The surface this binder is modelled to cover is built mostly from helices, with a short stretch of loop, and it mixes aromatic, aliphatic and polar side chains. It belongs to the DUF2785 domain-containing protein of Oenococcus oeni.

The target sequence is: MSIVYLSSEKDFRGFVSGKGWEHTVAHGSDFLAASIRNPLFPLDMVDKSFKVFFYILNQLETAFVDNEEQRISFALISALESNKIIETEFVDYLLKLNESRWTSFSFSNQRSCYQMNVWICILQNAYFMLNQKFFLTRKTINKLIQNYYKKEGYAFSD

The starting design, a minibinder of 78 residues in three helices, is: MSSSSIKKEKKEFKEKIEGVTTLEEAVFVFLDVLEYLSDLFEELANSGDSGSSELVKKVKKVASELLEAAKNAVEKFS

A model of the two together, with the target as the first chain:
């Protein structure tokens, strides 16, 4: 018996029972990671799925409190670790997502602040979850995080 | 899994997608599609079918159609 049948026929229960958008995003992240790690899941579907998923994240005005960012991070790095994208292309994708986040950011806009916090948390988790052999990706993520700290006004002598 | 069961499931999801009336409903349907696809590809991988079989090709086409439809539903309410 599939757990899918017990849940999927009751579409409104998770939404109505007070679980909210955060819980929904976490479940979606888990399903996405599982799909990406499946050898038969097509490469072009990975790109489509991320585009829709990050589009949904951009519509939310929520702060996460139940480790949603690390589950999103796991889905994101699954593409690289499952060989669904070349490392240089993955780095380019991260740079594009980061640029888009900063383009939308304003200190006077609370929604954009929440979205930046979520994005930085995603990067932080991805850095530590990713296999250390992905040197270019880890170096890139570290630079993006350090740039964020500097823009927040922290001074580091590293 | 069979070709006819996949056709029926696709039709049911498309009807659900077309019936959404709010962004919240559209997001739930999109996540339901992701769950369905993850289970479908898991079942396909466990069946031992090759990537060139007619069933695998049909599953990939249905997945593309459902993801596109669900994406459009979310974007409609944005």
């Amino acid at each position: 018996m599939s757990i899918v049948y017990l849940s999927s026929e009751k579409d409104f229960r998770g939404f109505v029972s007070g679980k909210g958008w955060e819980h929904t995003v976490a479940h979606g992240s888990d399903f996405l990671a599982a799909s990406i790690r499946n050898p038969l899941f097509p490469l072009d579907m990975v790109d489509k799925s991320f585009k829709v998923f990050f589009y949904i994240l951009n519509q939310l005005e929520t702060a996460f409190v139940d480790n949603e960012e690390q589950r999103i991070s796991f889905a994101l790095i699954s593409a690289l670790e499952s060989n669904k994208i070349i490392e240089t292309e993955f780095v380019d994708y991260l740079l594009k997502l980061n640029e888009s986040r900063w383009t939308s950011f304003s200190f006077s806009n609370q929604r954009s602040c929440y979205q930046m916090n979520v994005w930085i948390c995603i990067l932080q988790n991805a850095y530590f979850m990713l296999n250390q052999k992905f040197f270019l990706t880890r170096k890139t993520i570290n630079k993006l995080i350090q740039n964020y700290y500097k823009k927040e006004g922290y001074a580091f002598s590293d | 899994m069979s070709s006819s069961s996949i056709k029926k499931e696709k039709k049911e999801f498309k009807e659900k997608i077309e019936g959404v009336t709010t962004l919240e409903e559209a997001v739930f349907v999109f996540l339901d599609v992701l769950e369905y696809l993850s289970d479908l590809f898991e079942e396909l991988a466990n069946s031992g079918d090759s990537g060139s079989s007619e069933l695998v090709k049909k599953v990939k086409k249905v997945a593309s159609e459902l993801l596109e439809a669900a994406k459009n539903a979310v974007e409609k309410f944005s």

All structures and binding effects here are computed, and none has been measured in a laboratory. Each candidate is made from the baseline, the best design so far, and is compared with it. Mutations always refer to the binder. The first baseline is the starting design, which has no reliably predicted position on the target.

The first candidate places Phe28Asn and Phe30Leu in helix 2, and predicted binding shifts unfavorably. Two aromatic rings give way to a polar amide and a smaller hydrophobic side chain. The loss of nonpolar surface may matter, but neither design docks reliably enough for its contacts to be read.

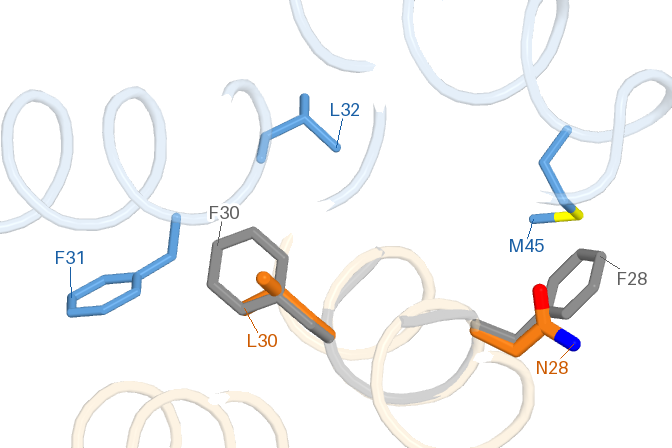
Phe28Asn and Phe30Leu near target Phe31, Leu32 and Met45, with the old binder laid onto the new pose, old side chains in gray, new ones in orange and target residues in blue. Only one of the repeated predictions is pictured each time, with dashes for its possible hydrogen bonds; only those that persist from model to model count as bonds in the text.

With Ala63Met and Ser64Ala, the binder is predicted to grip the target worse. These neighbors in helix 3 both become more hydrophobic, yet the docking stays uncertain and offers no explanation.

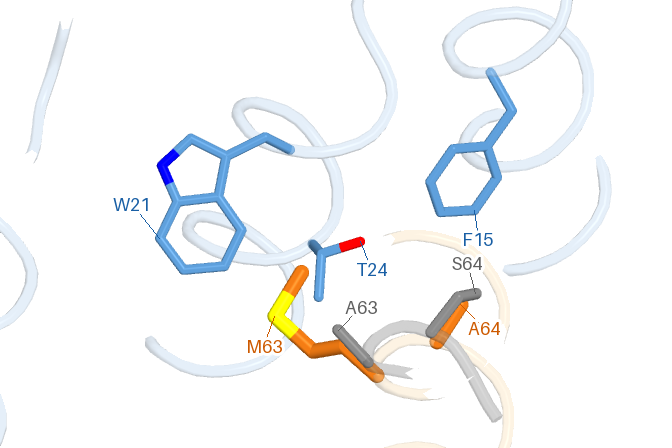
Ala63Met and Ser64Ala with target Phe15, Trp21 and Thr24, the old binder overlaid on the new pose.

As for Glu24Leu and Ser64Leu, computed binding suffers. Leucine replaces an acid in helix 2 and a small hydroxyl side chain in helix 3. The added greasy surface does not give the binder a definite place to sit.

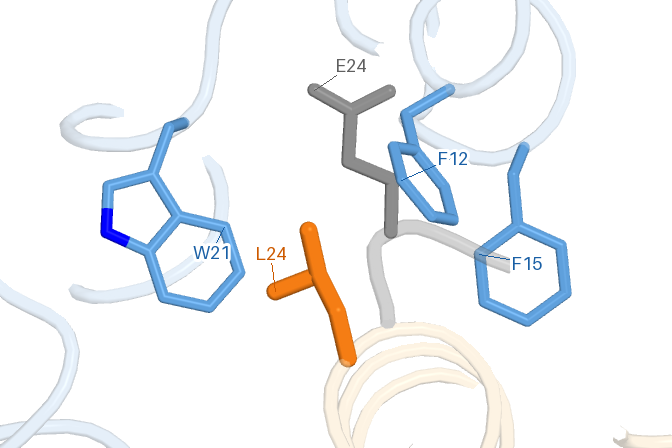
Glu24Leu with target Phe12, Phe15 and Trp21.

Phe30Ser and Glu35Asn, when placed in the baseline, shift predicted binding unfavorably. Helix 2 loses a ring and a negative charge, and without a trustworthy complex the cost cannot be traced to either.

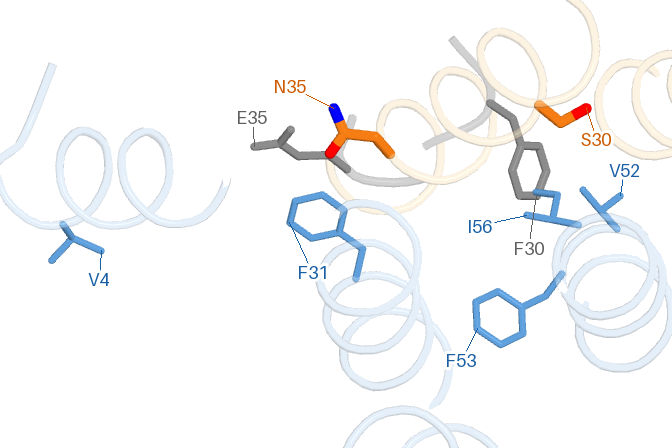
Phe30Ser and Glu35Asn with target Val4, Phe31, Val52, Phe53 and Ile56.

With Glu24Ser, Val27Gln and Phe41Leu, the modelled grip is weaker. Along helix 2, this candidate removes a charge, makes a hydrophobic position polar and trades a ring for a branched chain. Its placement also remains unresolved.

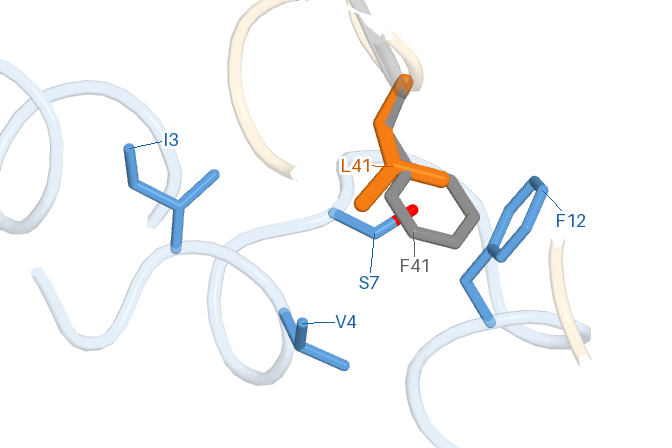
Binder Phe41Leu with target Ile3, Val4, Ser7 and Phe12, the old binder overlaid on the new pose.

In the case of Glu24Arg alone, predicted binding is essentially unaffected. Reversing this charge in helix 2 does not settle the docking, and the starting design remains the baseline.

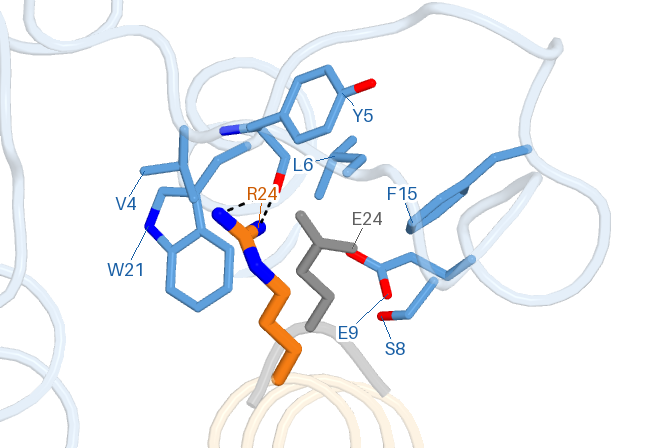
Glu24Arg with target residues including Tyr5, Glu9, Phe15 and Trp21.

Putting Phe30Gln, Asp32Ser and Leu44Tyr into the baseline lowers computed binding. All three place uncharged polar groups on helix 2, but there is no dependable interface in which to look for their partners.

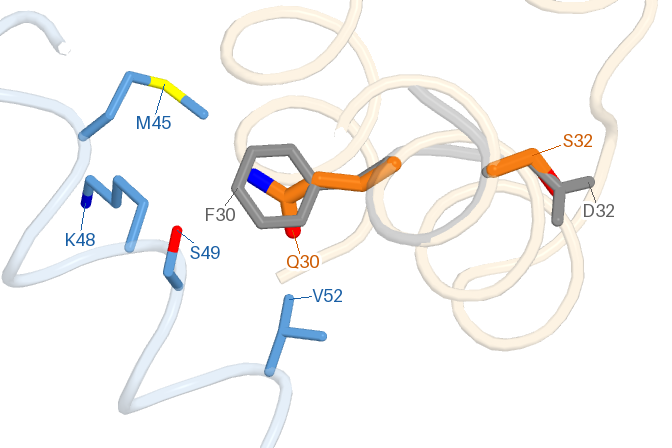
Phe30Gln and Asp32Ser with target Met45, Lys48, Ser49 and Val52, the old binder overlaid on the new pose.

With Leu34Asn and Glu75Leu, the binder is expected to hold the target less well. Asparagine is a poorer helix former than leucine and could unsettle helix 2, though the docking is uncertain and the acid lost from helix 3 could equally be responsible.

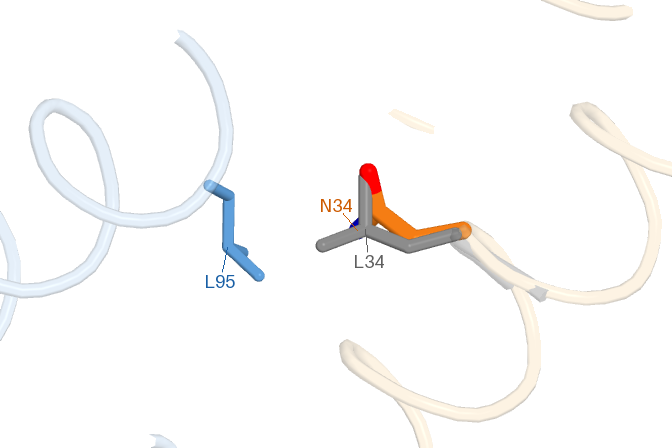
Leu34Asn with target Leu95, the old binder overlaid on the new pose.

For Phe30His, predicted binding suffers. This single mutation keeps a ring but makes it smaller and more polar. Contacts still cannot be trusted, but the result suggests that phenylalanine is useful here, in keeping with the earlier candidates that remove it.

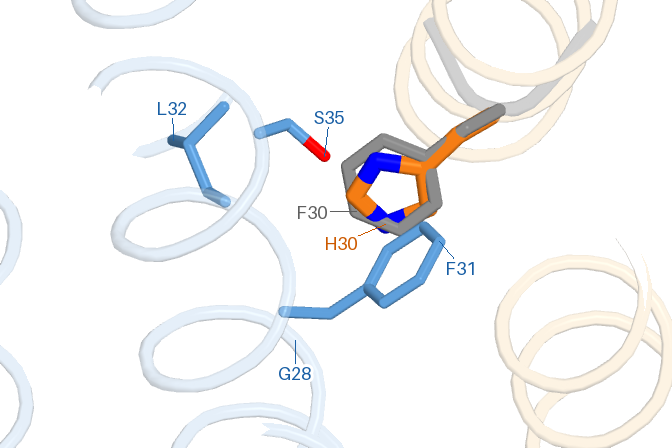
Phe30His with target Gly28, Phe31, Leu32 and Ser35, the old binder overlaid on the new pose.

Phe30Gln and Ser38Thr together move predicted binding in an unfavorable direction. Helix 2 again loses the ring, and it gains a beta-branched residue, which helices tend to disfavor. With no settled docking to distinguish these effects, the baseline is still the starting design.

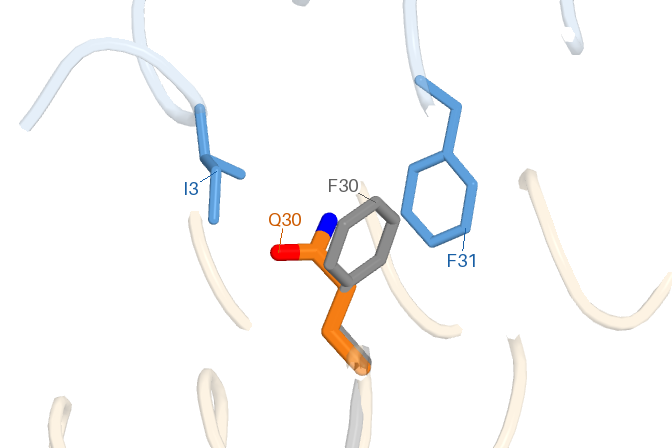
Phe30Gln with target Ile3 and Phe31, the old binder overlaid on the new pose.

With Lys71Phe, the binder is predicted to grip the target far better. The complex now has a well-defined arrangement, in which the new ring on helix 3 lies against target Met45, Lys48, Lys51 and Val52. Methionine and valine offer nonpolar surface, as do the long hydrocarbon stems of the lysines. A binder lysine in the same spot would bring positive charge toward positive charge, so phenylalanine plausibly both removes a repulsion and supplies an anchor. This candidate becomes the baseline.

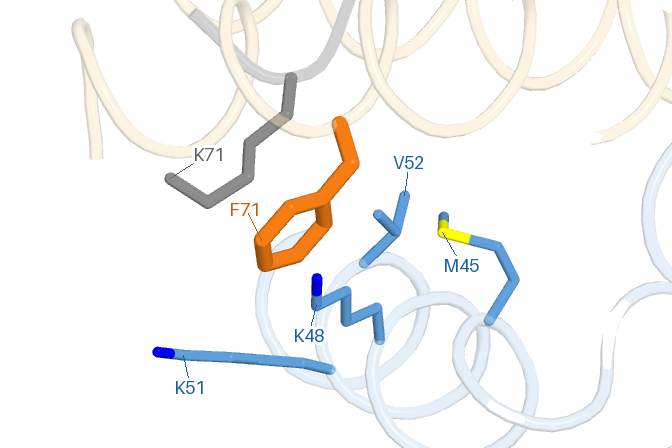
Lys71Phe with target Met45, Lys48, Lys51 and Val52.

On the matter of Glu24Arg and Glu35Arg, computed binding improves. Both helix 2 positions keep their partners, with 24 resting on target Trp21 and 35 on target Phe31, and binder Leu34 now reaches that phenylalanine too. Arginine's flat, positive end generally suits an aromatic face better than a carboxylate does, which may explain the gain. The earlier neutral result for Glu24Arg comes from a binder with no settled docking, so it cannot tell us which mutation matters here. Both are carried forward.

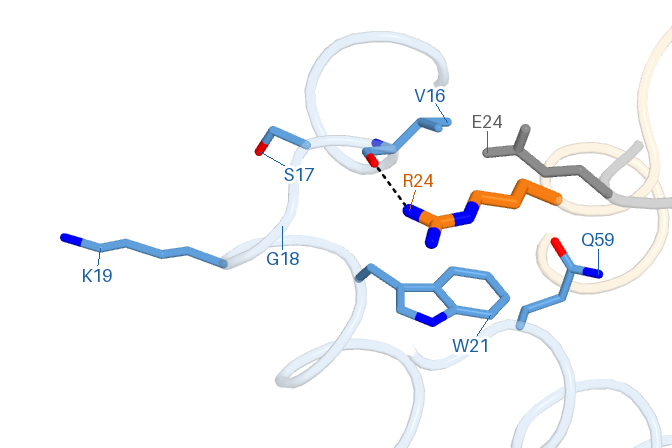
Glu24Arg with target Val16, Ser17, Gly18, Lys19, Trp21 and Gln59.

Arg24Gln, Glu25Arg and Phe41Trp, when placed in this baseline, shift predicted binding sharply for the worse. Gln24 still meets target Trp21, and Trp41 keeps the old ring's neighbors, target Ser35, Asn38, Leu40 and Phe41. Arg25, however, loses the contact that Glu25 makes with target Phe12. Elsewhere, binder Leu34 leaves target Phe31, and binder Glu75 loses both its packing and its hydrogen bond with target Tyr55. Such scattered losses suggest that the binder sits differently, but no single mutation can be blamed. None is kept.

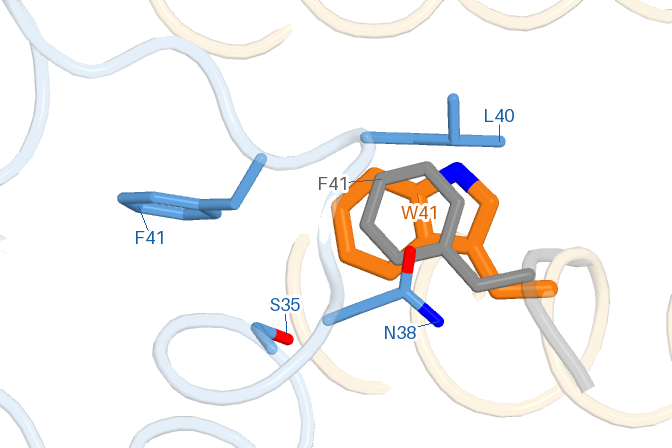
Binder Phe41Trp with target Ser35, Asn38, Leu40 and Phe41.

With Glu15Tyr, Leu23Phe and Ser38Lys, the modelled grip is better. In helix 2, Leu23 reaches only target Gln59, whereas Phe23 also meets Trp21, Tyr55 and Ile56, a hydrophobic cluster well suited to a broad ring. Ser38 only grazes target Phe31, Ala34 and Ser35, while Lys38 rests against Ala34. Position 15, in helix 1, has no lasting target contact before or after.

Binder Val27 loses target Val52 and binder Leu31 loses target Phe53, but binder Glu68 also ceases to crowd the like charge of target Asp44. The wider reach of Phe23 is an appealing explanation, although no candidate isolates it. All three mutations enter the baseline.

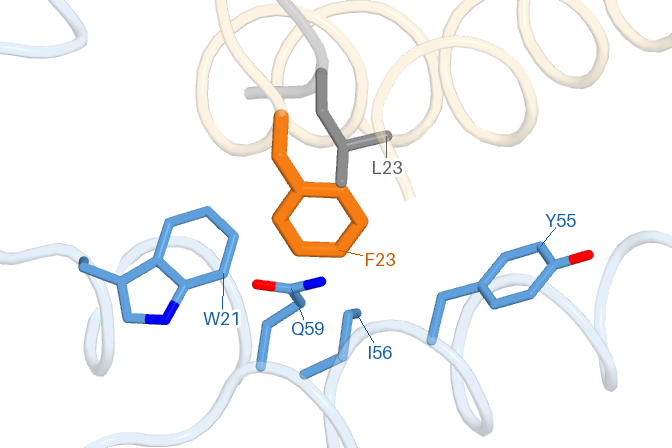
Leu23Phe with target Trp21, Tyr55, Ile56 and Gln59.

As for Glu12Gln and Phe30Tyr, predicted binding is about the same. Position 12 in helix 1 has no steady partner on the target in either form. Tyr30 keeps the ring's contacts with target Ser49 and Val52, adds Met45 and forms a hydrogen bond to Ser49, while binder Lys38 picks up target Phe31. A hydroxyl must give up water to make such a bond, which may cancel the benefit. The baseline stays as it is.

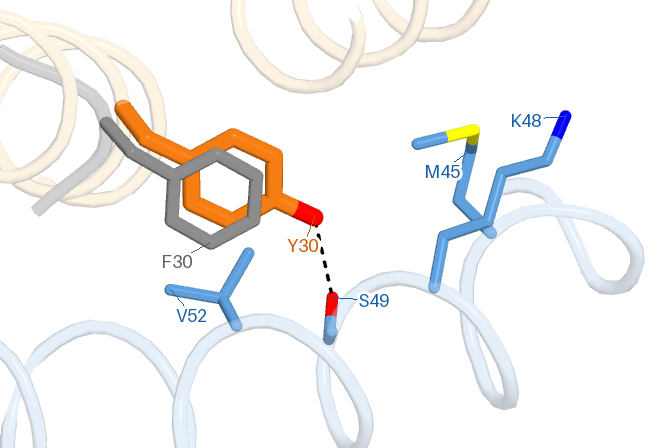
Phe30Tyr with target Met45, Lys48, Ser49 and Val52.

Leu31Lys, when placed in the baseline, leaves computed binding about where it was. Leucine in this helix 2 position touches target Thr24 and Gly28, and lysine keeps both while extending to His27 and Phe31. Binder Lys38 also gains target Phe31, but binder Phe30 loses target Ser49. The lysine stem seems able to stand in for leucine without a net advantage, and the mutation is not retained.

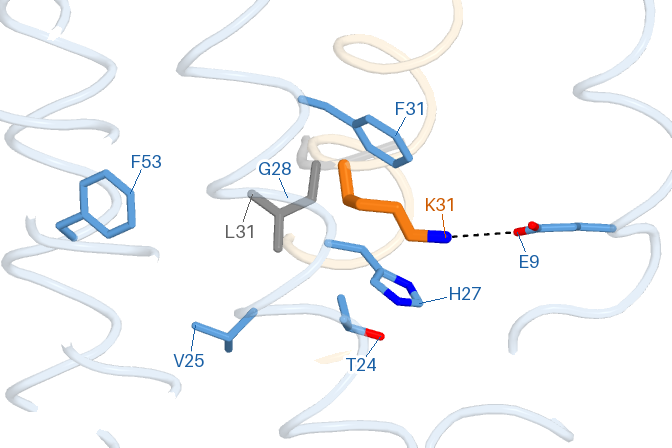
Leu31Lys with target residues including Thr24, His27, Gly28 and Phe31.

The best design overall carries Glu15Tyr, Leu23Phe, Glu24Arg, Glu35Arg, Ser38Lys and Lys71Phe. It is predicted to bind far better than the start, through a confidently modelled interface formed mainly by helices 2 and 3.

Its sequence is: MSSSSIKKEKKEFKYKIEGVTTFREAVFVFLDVLRYLKDLFEELANSGDSGSSELVKKVKKVASELLEAAFNAVEKFS

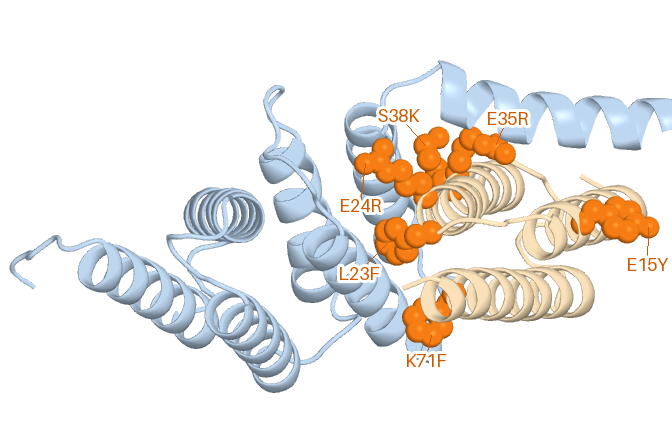
The whole final complex, with the target in pale blue, the binder in pale orange and side chains that differ from the start as orange spheres.

For this target, the predictions most clearly favor phenylalanine over lysine at binder position 71, against target Val52, Lys48 and Lys51. They also favor arginines at 24 and 35, beside target Trp21 and Phe31, and a ring at 23 among target Trp21, Tyr55 and Ile56, although these gains come only from grouped mutations. Position 30 does best with phenylalanine or tyrosine over target Ser49 and Val52, while 31 accepts leucine or lysine.

The rest of the modelled interface is largely hydrophobic. Binder Phe28 covers target Phe12 and Phe15, binder Leu34 meets target Phe31 and Leu32, and binder Phe41 and Leu67 lie along the target loop around Leu40 to Pro42. Binder Glu68 adds a salt bridge to target Lys48, and binder Glu75 a hydrogen bond to target Tyr55.

The predictions argue against histidine at 30, probably against nonaromatic residues there too, and strongly against combining Gln24, Arg25 and Trp41 in the binder. They do not reward extra hydrophobicity or extra contacts as such, and instead favor rings and long side chains placed where the target offers matching aromatic or nonpolar surface.